Q: The target is an HxlR family transcriptional regulator from Actinomycetes.

Target sequence: MGISWEGNAFDPDCPTRVILDRIGDKWTVLIIDILESGPLRFNEIRQAIGGITPKVLTSTLRSLAADGLITREAHAEVPPRVEYRLTDLGRSLREPVSTLRRWAELNASAITDSRERDSGPDESRSRRAPR

Starting minibinder: SISEEVEEEVEWYMEVLYSQLDPNSPDYKKMYALYKKIMKEKDPEEKKRLGKIFDTLFEEVMKKNQ

A: Every structure and outcome discussed here comes from prediction, not from measured binding.

Q: The first trial changes the binder's E to Q at position 9 and M to V at position 62. What happens?

A: E9, in helix 1, grazes target K55 and R62; M62, in helix 3, rests on target F42 and P54. Predicted binding is essentially unchanged, so neither mutation is kept. Q9 hydrogen-bonds to target R62 while V62 loses F42, possibly an even trade.

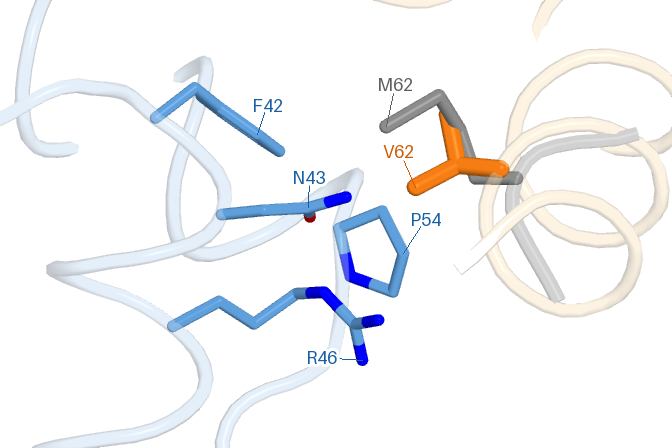
M to V at position 62 near target F42 and P54, with the old side chain gray, the new orange and target residues blue. Only one of the repeated predictions is pictured each time, with dashes for its possible hydrogen bonds; the text follows the consensus of the predictions, so the two can differ.

Q: What about E to A at position 9 with F to N at position 58?

A: Binder E9 is peripheral, while F58, in helix 3, lies against target P54. The variant is predicted to bind more weakly and is dropped. It cannot be placed reliably, so blaming the lost ring is only a guess.

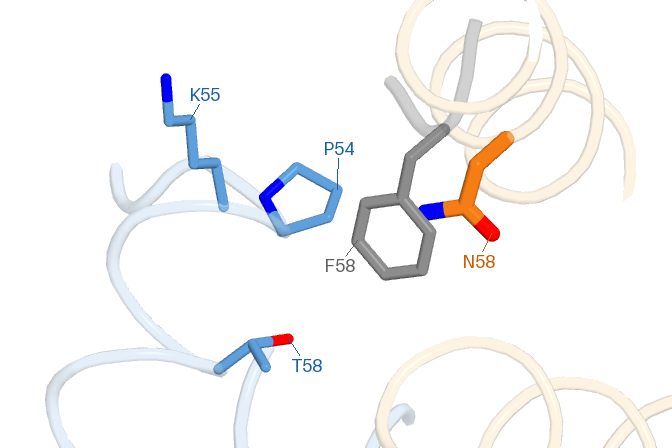
F to N at position 58, beside target P54, K55 and T58.

Q: And V to M at position 16 with S to N at position 19?

A: These helix 1 residues touch target F42 and V82, respectively. The modelled interface deteriorates, and the starting design stays. No dependable binding geometry emerges; perhaps the longer side chains crowd the site.

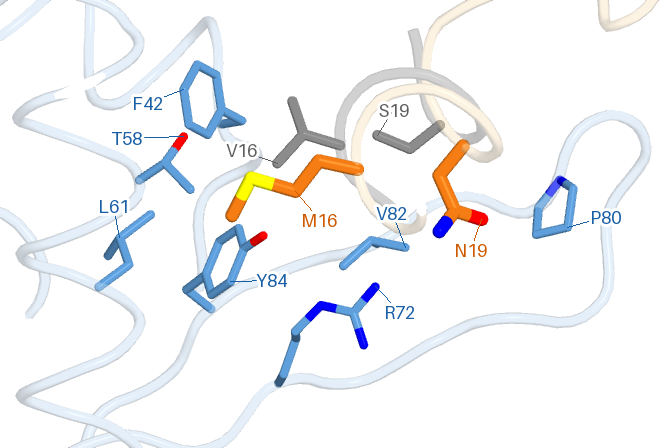
V to M at position 16 and S to N at position 19, near target F42 and V82.

Q: How do Q to E at position 20 and E to N at position 59 fare?

A: Q20, in helix 1, hydrogen-bonds to target N43; E59, in helix 3, contacts target T53, P54 and K55. This is expected to be a stronger binder and becomes the best design so far. E20 keeps the N43 bond, meets target F42 and forms a salt bridge with R41, while N59 retains P54 and the K55 backbone. Binder E9 also pairs with target R62, and binder K63 reaches P54. The new charge pairs plausibly help, though neither mutation is tested alone.

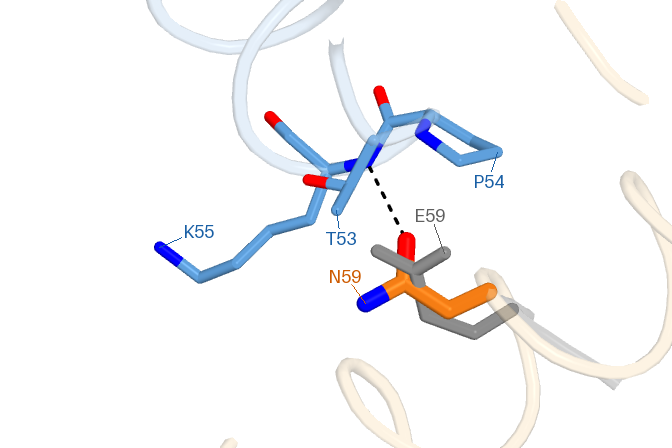
E to N at position 59, beside target T53, P54 and K55.

Q: What follows from Y to L at position 18 and F to Q at position 58?

A: Y18, in helix 1, leans on target P80, and F58 on target P54 and K55. The pair is predicted to destabilize the complex greatly and is discarded. Its placement is uncertain, but aromatic rings often stack well on proline, and both rings are gone.

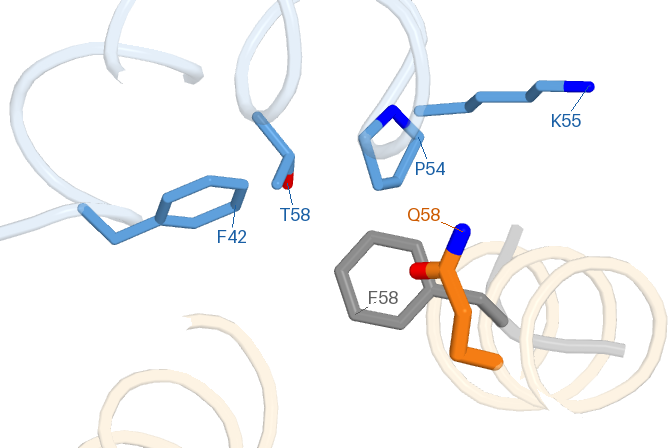
F to Q at position 58, near target F42, P54 and K55.

Q: What about V to I at position 16 alone?

A: Binder V16 touches target F42. The modelled interface improves, and the mutation is carried forward. I16 reaches target T58 as well, and binder S19 gains hydrogen bonds to the target backbone at P80 and V82. One extra carbon probably fills spare room while preserving valine's branching.

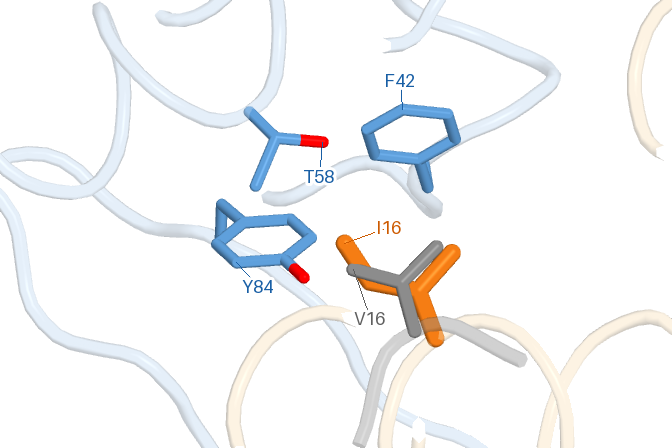
V to I at position 16, among target F42, T58 and Y84.

Q: And Y to A at position 13 with L to I at position 21?

A: Y13, in helix 1, sits against target T58; L21, in a loop, has no lasting target contact. The design is predicted to bind more tightly, so both mutations stay. A13 only brushes T58 and I21 remains uninvolved, but binder E5 pairs with target R62, and binder E9 engages target K55 and S59. Binder E15 and F58 lose some packing. Removing the bulky ring may let the helix settle differently.

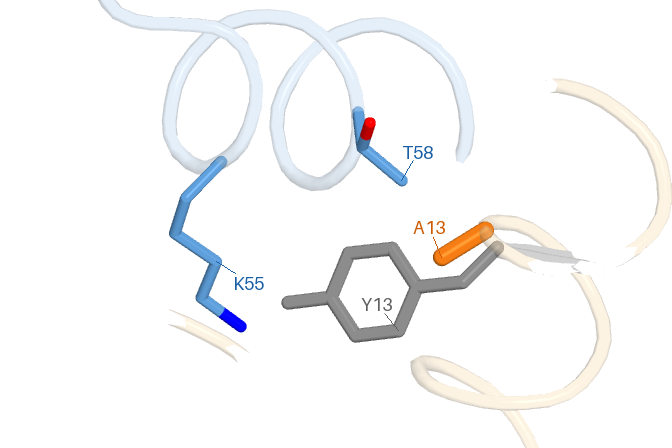
Y to A at position 13, beside target K55 and T58.

Q: What does E to Q at position 15 do?

A: E15, in helix 1, forms a salt bridge with target R72. Predicted binding holds steady, and glutamate stays. Q15 hydrogen-bonds to the same arginine, suggesting that a neutral polar partner suffices.

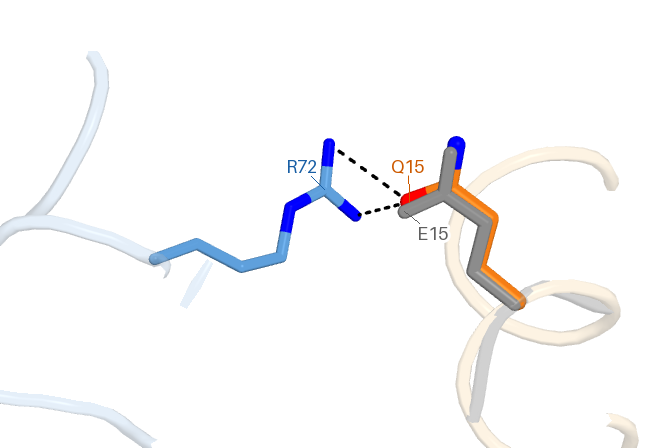
E to Q at position 15, facing target R72.

Q: How about E to H at position 20 with N to Q at position 59?

A: Binder E20 engages target R41, F42 and N43, while N59 meets target P54 and the K55 backbone. A much weaker binder is expected, and both are rejected. The new contacts are unclear, but losing the negative charge beside R41 is a plausible cause.

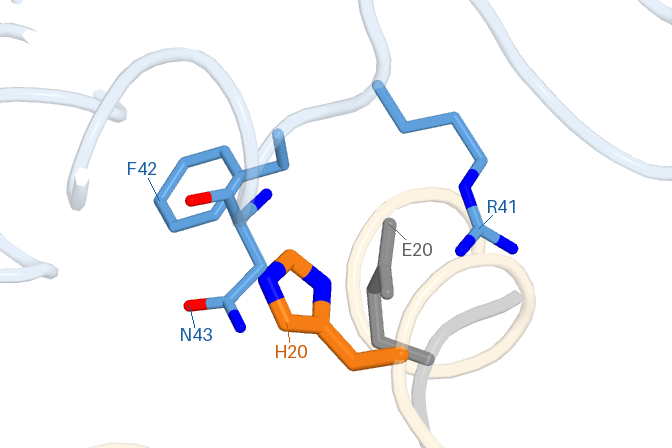
E to H at position 20, near target R41, F42 and N43.

Q: And I to V at position 16 with S to E at position 19?

A: Binder I16 touches target F42 and T58; S19 hydrogen-bonds with target R41, P80 and V82. The modelled interface deteriorates, so neither is kept. E19 gains a salt bridge to R41 but loses the P80 bond, V16 loses T58, and binder E20 slips off F42. The added charge pair apparently cannot offset a looser fit.

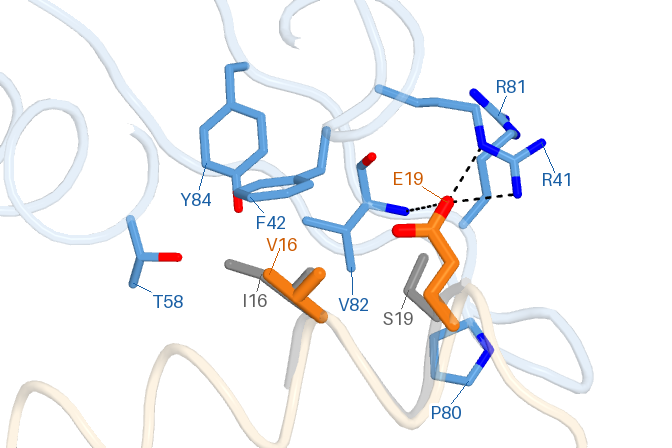
I to V at position 16 and S to E at position 19, near target R41, F42, T58 and V82.

Q: What happens with E to R at position 15 and E to K at position 20?

A: These binder glutamates pair with target R72 and R41, respectively. Reversing both charges is predicted to destabilize the complex severely, and the variant is set aside. No trustworthy arrangement is found, though repulsion from the arginines seems likely.

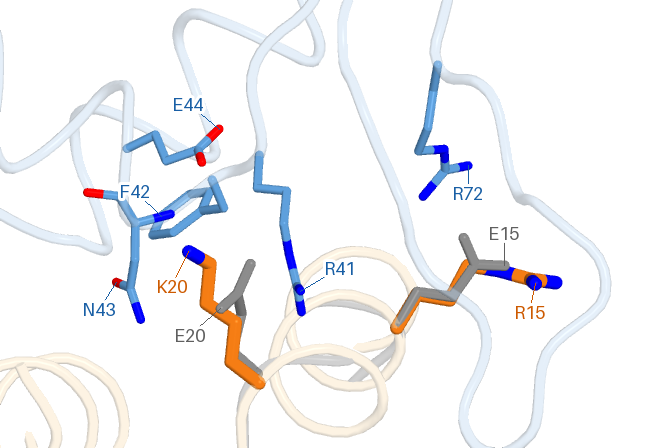
E to R at position 15 and E to K at position 20, overlaid on the earlier design's pose near target R41 and R72.

Q: What about M to I at position 39 and K to D at position 63?

A: M39, in helix 2, makes no consistent target contact; K63, in helix 3, touches target P54. Tighter binding is predicted, making this the best design so far. I39 stays out of the interface, while D63 forms a salt bridge with target R46. That pairing could explain the gain, but the trial does not separate the mutations.

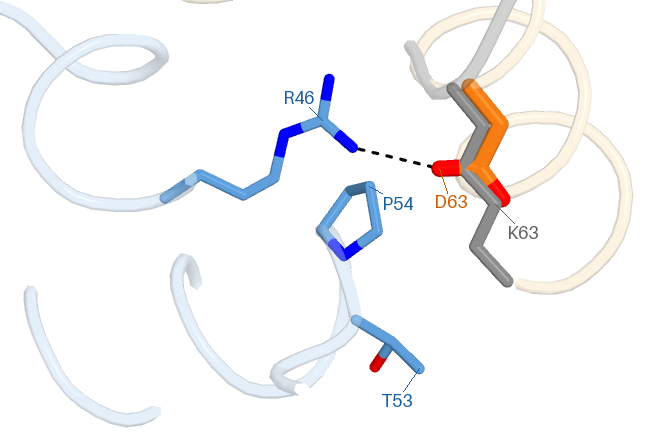
K to D at position 63, near target R46, T53 and P54.

Q: And E to K at position 9?

A: Binder E9 now bridges target K55 and R62 and hydrogen-bonds to S59. The variant is expected to be a weaker binder, so E9 remains. K9 merely grazes R62, presumably because a positive side chain suits neither basic neighbor.

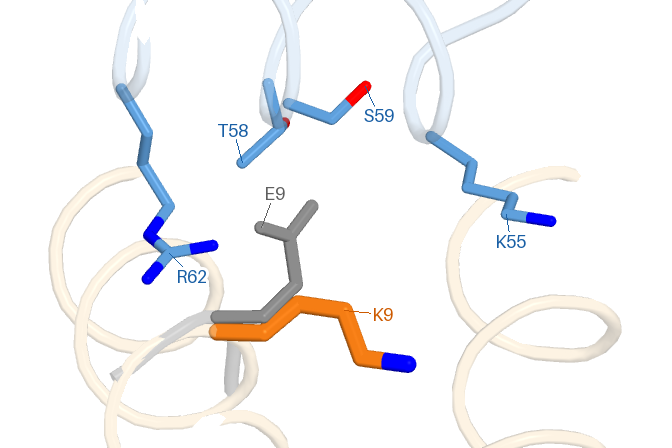
E to K at position 9, beside target K55, S59 and R62.

Q: How does I to V at position 16 fare alongside D to E at position 55?

A: Binder I16 contacts target F42 and T58; D55, in helix 3, pairs with target K55. The design is predicted to bind more weakly and is dropped. V16 again loses T58, and target K55 loses its salt bridges to binder positions 9 and 55. Either loss could contribute.

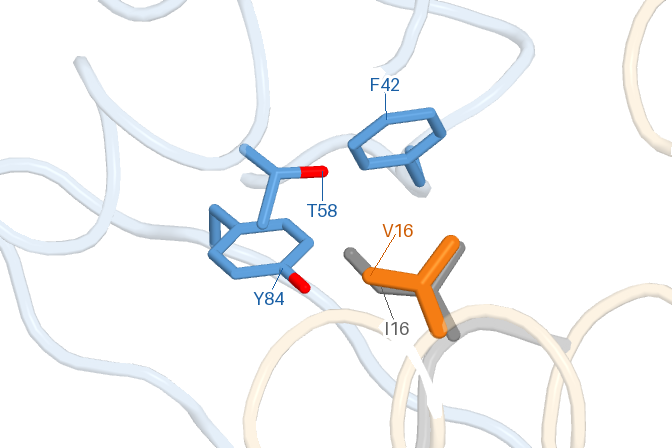
I to V at position 16, among target F42, T58 and Y84.

Q: What about I to W at position 16?

A: The isoleucine lies against target F42 and T58. With tryptophan, the modelled interface deteriorates sharply, so I16 stays. The complex has no convincing geometry; the double ring is probably too large for this space.

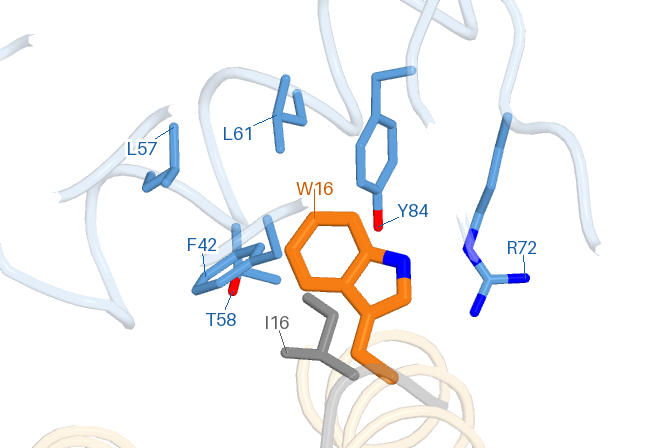
I to W at position 16, near target F42, T58, L61 and Y84.

Q: And Y to I at position 18 with F to Y at position 58?

A: Binder Y18 rests on target P80, and F58 on target P54 and K55. Expected binding is about the same, and neither is adopted. I18 only skims target P79 and P80, and binder S19 loses its P80 bond. Y58 preserves the packing and adds a hydrogen bond to target T58, perhaps compensating.

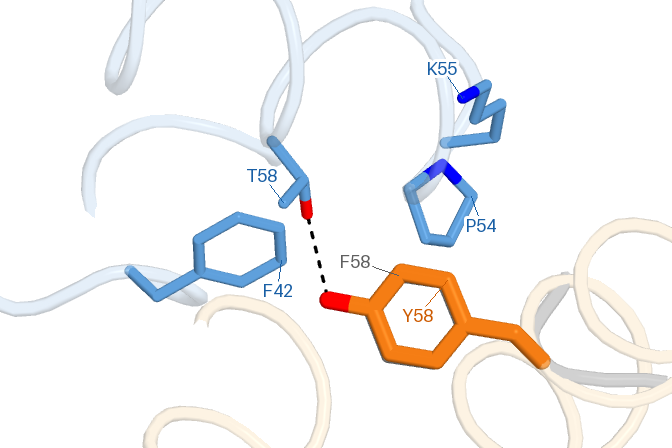
F to Y at position 58, beside target P54, K55 and T58.

Q: Which design is best overall?

A: The one carrying A13, I16, E20, I21, I39, N59 and D63, which is predicted to bind far more tightly than the start.

Final sequence: SISEEVEEEVEWAMEILYSEIDPNSPDYKKMYALYKKIIKEKDPEEKKRLGKIFDTLFNEVMDKNQ

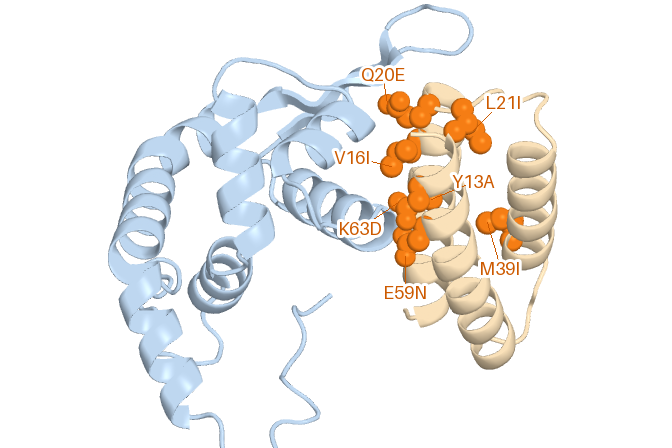
The final complex, with the target pale blue, the binder pale orange and side chains that differ from the start as orange spheres.

Q: What does this target want from a binder?

A: The predictions favor acidic side chains around a hydrophobic center, presented by helices 1 and 3. Binder E5, E8 and E9 pair with target R62, E9 and D55 with target K55, E20 with target R41, and D63 with target R46. Position 15 accepts glutamate or glutamine opposite target R72.

At the center, binder W12, never varied, lies against target L61, R62, A65, R72 and Y84, and isoleucine is the favored fit at position 16. Binder Y18 covers target P80, while M62 and an aromatic ring at position 58 cover target P54. Small polar S19 and N59 bond to the target's backbone.

The predictions argue against lysine at position 9, positive charges at positions 15 and 20 together, tryptophan at position 16, and removing the rings at positions 18 and 58 together. Variants that enlarge S19 or replace E20 also fare worse, though each carries a second mutation.